The starting design was a 121-residue nanobody (VHH) that sat against a largely helical surface of ribonuclease VapC9 from Candidatus Micrarchaeota. All structures and outcomes described here were computed by structure prediction, and none was measured experimentally.

Target, possibly one domain of the protein: MPPRPVILDTNFLLIPFQFKIDIFRELEYLIEVSHSYVISSKTIKELQKLGKLIGKNGMAARLALKLVIANEKKIETVESQEYVDDWIVDYAQKNNAIVCTNDSELRKRLRRLDIKVITMKSKSKLGYV

Starting nanobody: QVQLVESGGGSVQAGGSLRLSCAASGYIDDDGAMAWFRQAPGKGDERVAVILTYFGITNYADSVKGRFTISQDNAKNTVYLQMNSLKPEDTALYYCASSDSWGSRDAPYNWGQGTQVTVSS

The predicted pose of the binder on its target:
Amino acid sequence: MPPRPVILDTNFLLIPFQFKIDIFRELEYLIEVSHSYVISSKTIKELQKLGKLIGKNGMAARLALKLVIANEKKIETVESQEYVDDWIVDYAQKNNAIVCTNDSELRKRLRRLDIKVITMKSKSKLGYV
Amino acid sequence: QVQLVESGGGSVQAGGSLRLSCAASGYIDDDGAMAWFRQAPGKGDERVAVILTYFGITNYADSVKGRFTISQDNAKNTVYLQMNSLKPEDTALYYCASSDSWGSRDAPYNWGQGTQVTVSS
Repeated sequence: MPPRPVILDTNFLLIPFQFKIDIFRELEYLIEVSHSYVISSKTIKELQKLGKLIGKNGMAARLALKLVIANEKKIETVESQEYVDDWIVDYAQKNNAIVCTNDSELRKRLRRLDIKVITMKSKSKLGYV
Repeated sequence: QVQLVESGGGSVQAGGSLRLSCAASGYIDDDGAMAWFRQAPGKGDERVAVILTYFGITNYADSVKGRFTISQDNAKNTVYLQMNSLKPEDTALYYCASSDSWGSRDAPYNWGQGTQVTVSS
């Protein structure tokens, strides 16, 4: 059976630096079905732009890039449309994907469409919404 | 399009070391990646090391982790592969590659012609 896609967006990928959470370890515990990760090409470009900043935001993005490349065997990068949020919604509907995001507006859109969402529930914990 | 020229290959006994160089000519994207691949006789390509050129972030195949090191000159037109503790199974044509996208295994690469590494027991 093909694994269930799990979409990771930019703000979710910044969690490991911001909150010292191993998101891949936590997602392996939280998601009880066979799954693989999906990242938009636009998300990668956004992380690269953020990674050039001085300070904590740049450091967070550089750690995110390091973690993505370290886990590349279980991550698919998908070319996406100009508007990443619209692509996320469309991809998740078509592929029965789980979406990992901390963006409150994207979360509201996904919830209205009964798409499963994982978000930060506290400074130390991930969970379904 | 970038042109890539590898050098530093040769023959060495098991346990030895070699340092490969890859000189790039032309434009290299700041957001790109450089990688070393190898092809052993009768086998498919294996990406042994990758570096995100702007950030210096690296990754390695499990088969070479701890023995091989990818690095770059700060001027960024040359990347290196330091190969230590070489084994006969490291015998392969080694070639460098560049990509103007992020350096995933599936990224499109521009390829060099390669340099032969032969490790004898």

Residues are numbered sequentially along each chain, not by an antibody scheme. In the binder's CDR2, V50, L52 and N59 gathered around target I69, Y54 and I57 lay against target K52 and K66 respectively, and F55 rested on the helical surface. From CDR3, W102 covered target I44, V68 and I69 and hydrogen-bonded to T77, while binder R105 met target E72 and K73. CDR1 residue D31 and framework residues R47 and D62 formed salt bridges with target K52, E72 and K73, respectively.

In round 1, the CDR3 mutation R105P was far inferior to the starting design by the score. Arginine had lain against target E72 and K73 and made a backbone hydrogen bond to E72, whereas the variant could not be placed with confidence. Proline lacks an amide hydrogen and restricts the backbone, so it may have disrupted both that bond and the loop's shape.

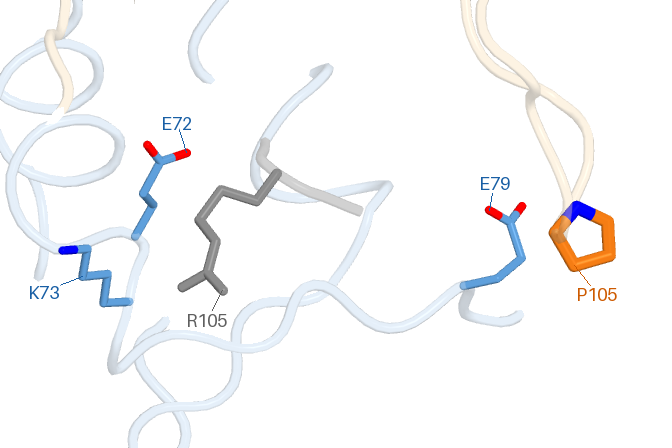
R105P overlaid on the earlier pose near target E72, K73 and E79, with the old side chain gray, the new one orange and target residues blue. Here and below, any dashes link polar atoms that lie close in one sampled model; a bond that most other predictions lack is treated as absent in the text.

Round 2 tested F55T in CDR2, which underperformed badly in silico. The phenyl ring had contacted target Q48, G51, K52, R62 and L65, and no reliable pose emerged without it. Threonine was probably too small and polar to cover this patch.

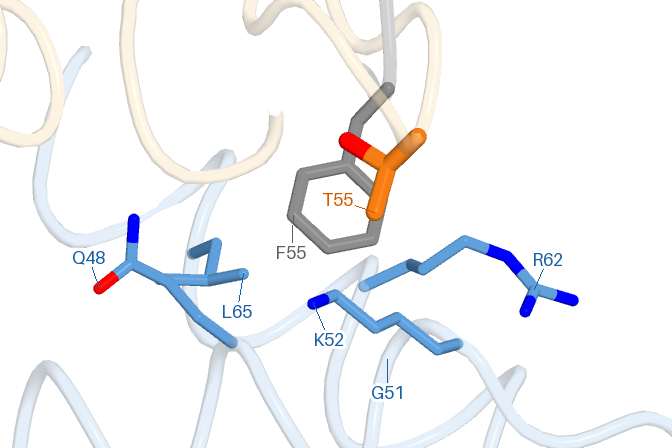
F55T with target Q48, G51, K52, R62 and L65.

G103I, in round 3, outperformed the starting design by a wide margin in silico and gave the new working design. Like glycine, isoleucine at this CDR3 position only grazed target E72, and binder W102 lost its hydrogen bond to target T77. The contacts did not explain the gain, although replacing a flexible glycine may have steadied the loop.

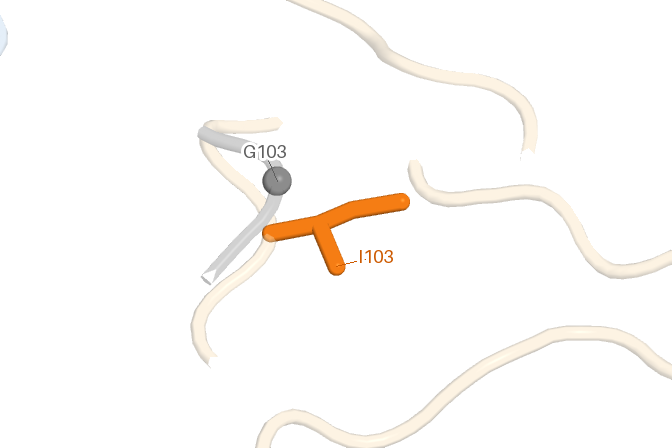
G103I, with no target residue close enough to draw.

Round 4 combined D31N, S101E and D106K, a set that was superior by the score and was carried forward. N31 preserved the contact and backbone hydrogen bond with target Q48 and exchanged the salt bridge to target K52 for a hydrogen bond. CDR3 positions 101 and 106 made no persistent target contact before or after. No single mutation could be credited.

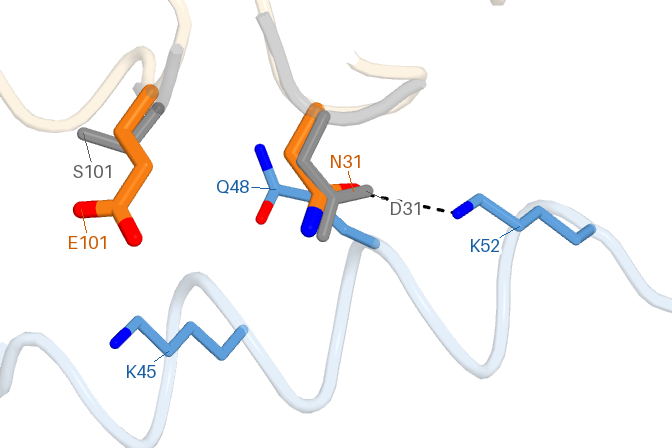
D31N and S101E with target K45, Q48 and K52.

In round 5, I57P was predicted to be very harmful. Both residues touched target K66, so the contacts offered no explanation. Proline may have distorted the CDR2 backbone or supplied less nonpolar surface than isoleucine.

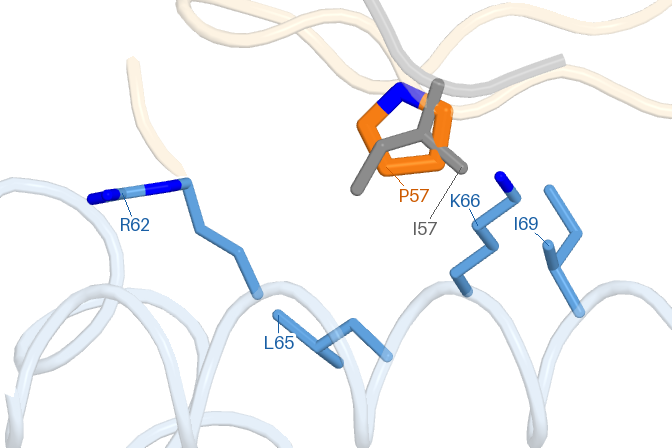
I57P with target R62, L65, K66 and I69.

Round 6 introduced D30R, N31V and W102F, which together were far inferior by the score. In CDR1, position 30 lost a salt bridge to target K52, and position 31 lost its hydrogen bonds to target Q48 and K52. The smaller ring of F102 still reached target I44 but no longer V68 or I69. Any of these losses could have contributed.

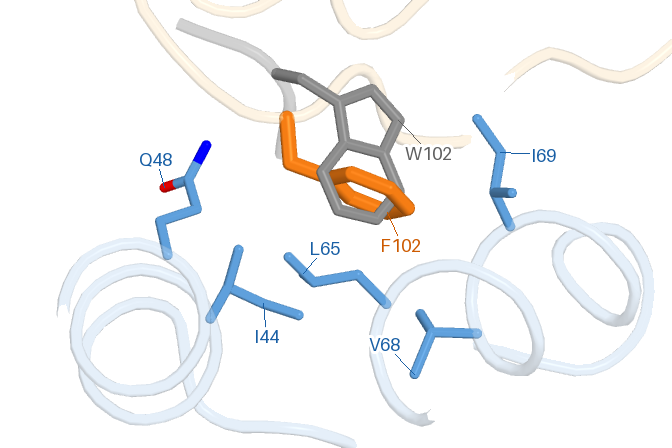
W102F with target I44, Q48, L65, V68 and I69.

N31K alone, in round 7, greatly underperformed the working design in silico. Lysine kept none of asparagine's interactions with target Q48 and K52. The site appeared to suit a short polar side chain, and a positive charge near target K52 may have added repulsion.

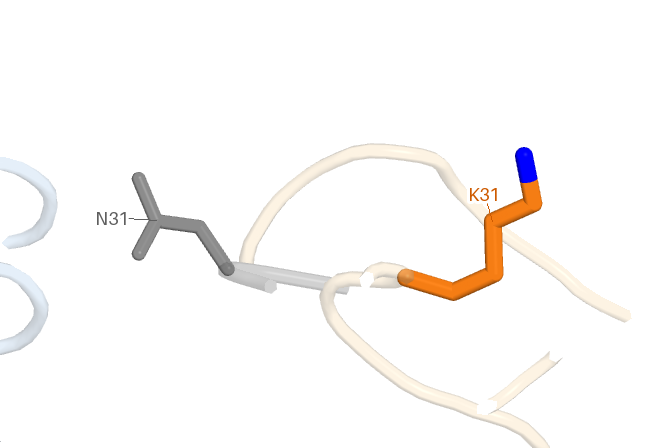
N31K with the old binder overlaid on the new pose and no target residue close enough to draw.

Round 8 made the mutation I103N, which was inferior by the score. In the working design, I103 now lay against target T77, and asparagine did the same. The contacts thus left the result unexplained, but isoleucine's advantage over both glycine and asparagine suggested a preference for a branched, nonpolar residue.

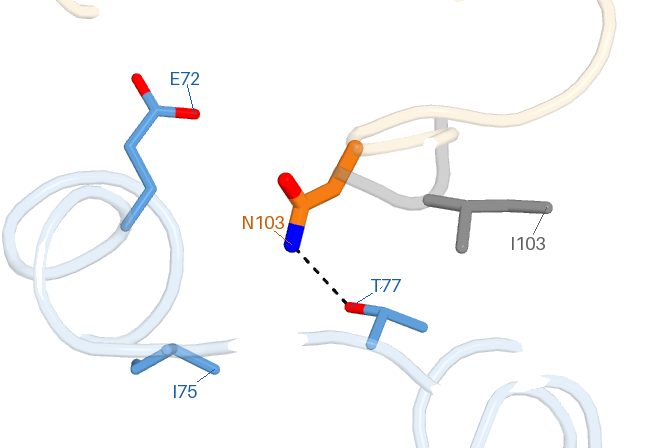
I103N with target E72, I75 and T77.

In round 9, N31I, Y54R and W102Y were jointly predicted to be highly harmful. I31 lost hold of target Q48 and K52, while R54 stayed against K52 but brought a like charge close to it. Y102 merely brushed target I44 and Q48, leaving the nonpolar patch that tryptophan had covered. The three effects could not be separated.

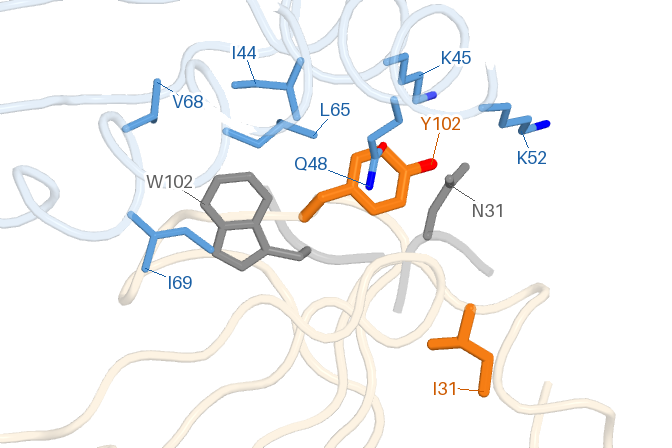
W102Y and N31I with target I44, K45, Q48, K52, L65, V68 and I69.

The round 10 set, N31S, T58N and N59H, underperformed in silico. S31 retained only the backbone hydrogen bond to target Q48, and position 58 had no lasting target contact in either form. H59 touched target I69 and A70 but lacked asparagine's hydrogen bonds to the I69 backbone and to E72. Lost polar contacts in CDR1 and CDR2 were a plausible cause.

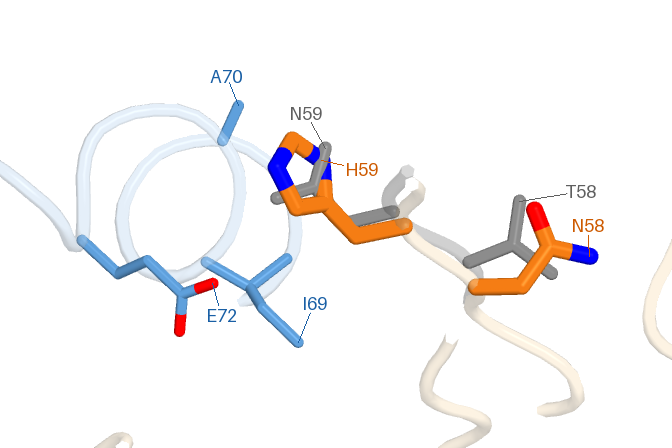
N59H and T58N with target I69, A70 and E72.

Round 11 brought together N31G, L52Y and W102Q, and the variant was far inferior by the score. It had no dependable pose, so its contacts were unknown. Removing the amide that bonded to target K52, enlarging the leucine beside target I69 and replacing the indole over target I44, V68 and I69 could each have been responsible.

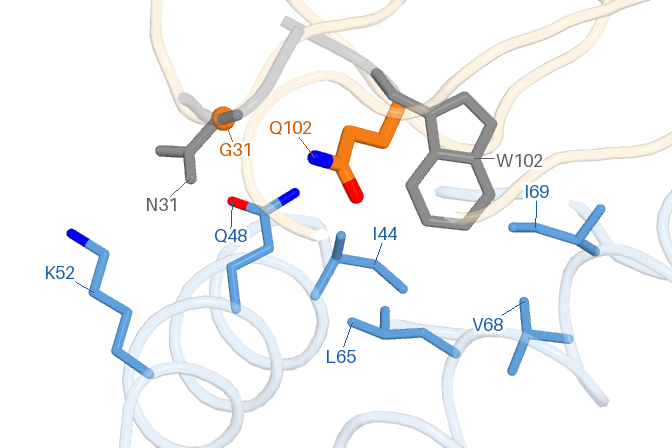
W102Q and N31G with target I44, Q48, K52, L65, V68 and I69.

In round 12, S99T was predicted to be helpful and entered the working design. Neither residue, at the base of CDR3, engaged the target consistently, so direct contact did not account for the gain. Threonine's extra methyl group may have helped support the loop.

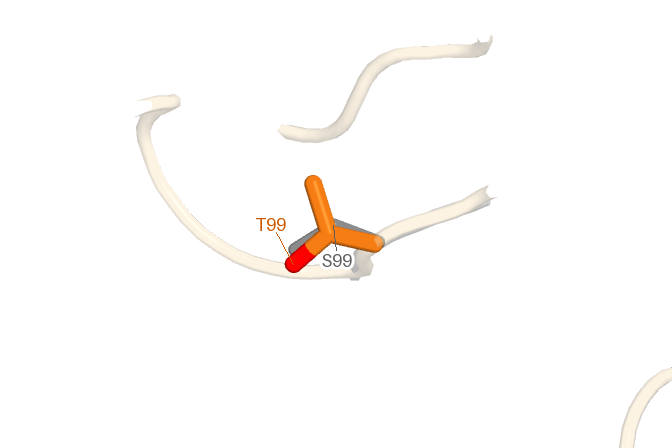
S99T, with no target residue within drawing range.

Round 13 altered CDR2 with L52V, I57T and N59H, and the result underperformed severely in silico. The original residues had contacted target K66, I69 and E72, whereas the variant's placement was uncertain. Trimming two nonpolar side chains while replacing a hydrogen-bonding amide probably spoiled the fit, though the share of each was unknown.

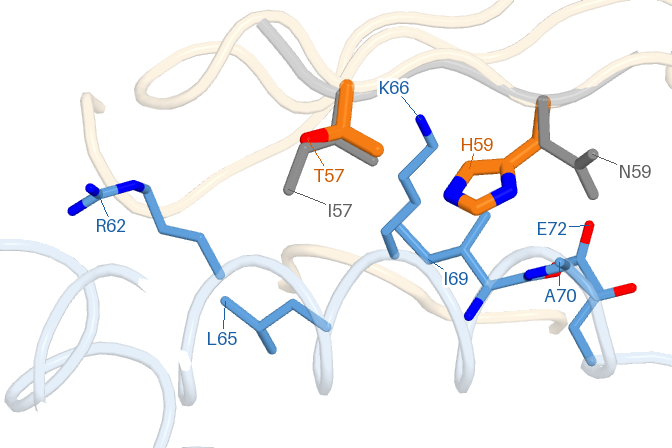
I57T and N59H overlaid on the earlier pose, with target R62, L65, K66, I69, A70 and E72.

N59Y, in round 14, was far inferior by the score. Like histidine in round 10, tyrosine lay against target I69 and A70 without the hydrogen bonds to I69 and E72. Binder D62 also lost its salt bridge to target K73, although binder R105 gained a hydrogen bond to the backbone of target E72. A ring apparently could not stand in for the compact amide.

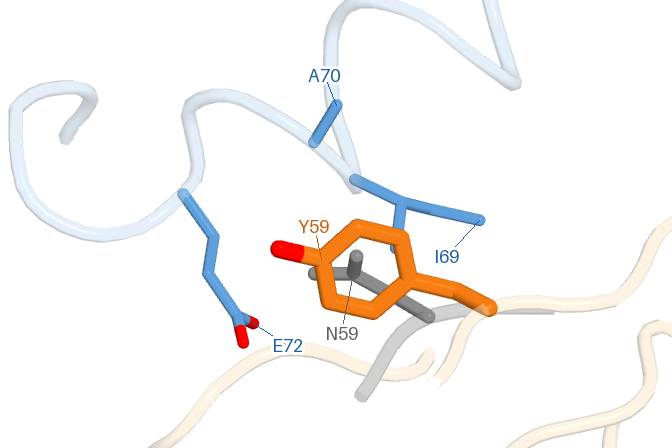
N59Y with target I69, A70 and E72.

Round 15 tested D30E in CDR1, which was predicted to be harmful. By this stage D30 made only marginal contact with target K52, and the longer glutamate formed a salt bridge with it. That added contact did not explain the decline, but ordering a more flexible side chain may have cost more than the ion pair returned.

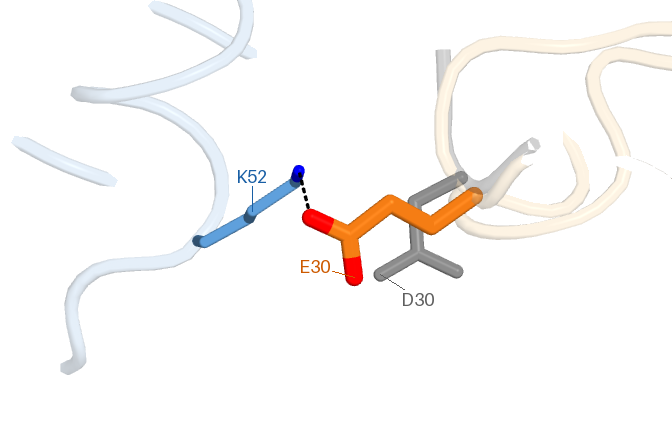
D30E with target K52.

In round 16, I57E underperformed by a large margin in silico. Glutamate remained against target K66, but no salt bridge appeared despite the opposite charges. The contact alone did not explain the result. Taken with I57P, it suggested that isoleucine suited this position by presenting a broad nonpolar surface to the lysine's hydrocarbon stem.

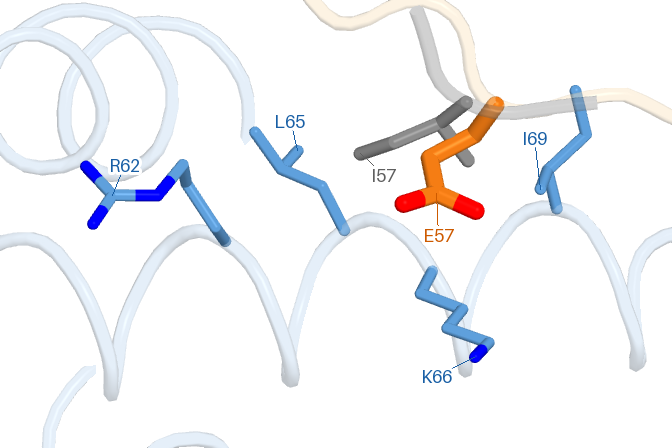
I57E with target R62, L65, K66 and I69.

Round 17 combined F55D, N59F and W102Y, which were predicted to be very harmful. In the working design, W102 now contacted target I44, L65, V68, I69 and T77 and again hydrogen-bonded to T77, but the variant yielded no trustworthy pose. Changing this indole along with the ring at 55 and the amide at 59 probably disturbed much of the interface at once.

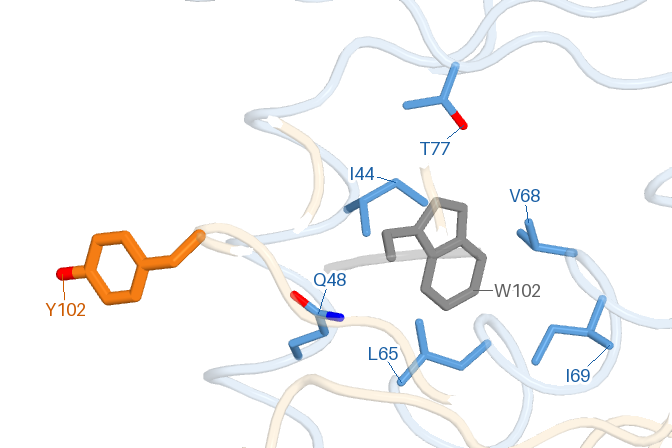
W102Y overlaid on the earlier pose, with target I44, Q48, L65, V68, I69 and T77.

The best design overall was the working design from round 12, which carried D31N, S99T, S101E, G103I and D106K. It was far superior to the start by the score, and its interface was predicted with confidence.

Final nanobody: QVQLVESGGGSVQAGGSLRLSCAASGYIDDNGAMAWFRQAPGKGDERVAVILTYFGITNYADSVKGRFTISQDNAKNTVYLQMNSLKPEDTALYYCASTDEWISRKAPYNWGQGTQVTVSS

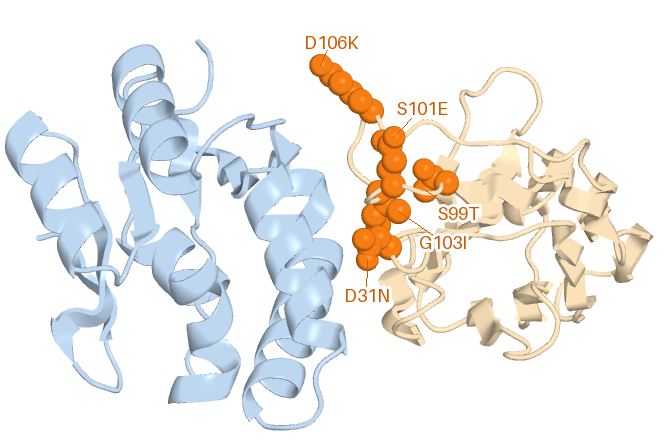
The final complex, with the target pale blue, the binder pale orange and side chains that differ from the start as orange spheres.

Overall, the predictions favored a binder that covered the target's helical surface with large nonpolar side chains. F55 spanned the patch around target G51 and L65, W102 covered target I44, V68 and I69, and L52 and I57 lay against target I69 and K66. The case for W102 and L52 rested on contacts and combined mutations only. Short amides were favored at binder position 31, facing target Q48 and K52, and at 59, facing the target's I69 backbone and E72. In CDR3, the predictions preferred threonine at 99, isoleucine at 103, which ended against target I69, and arginine over proline at 105. Framework R47 and D62, never mutated, supplied salt bridges to target E72 and K73.

The predictions argued against proline at binder positions 57 and 105, smaller residues at 55 and probably 102, rings at 59, and positive charge near target K52. Glutamate at 30 or 57 was also disfavored, so placing an acid beside a target lysine was not enough to improve predicted binding.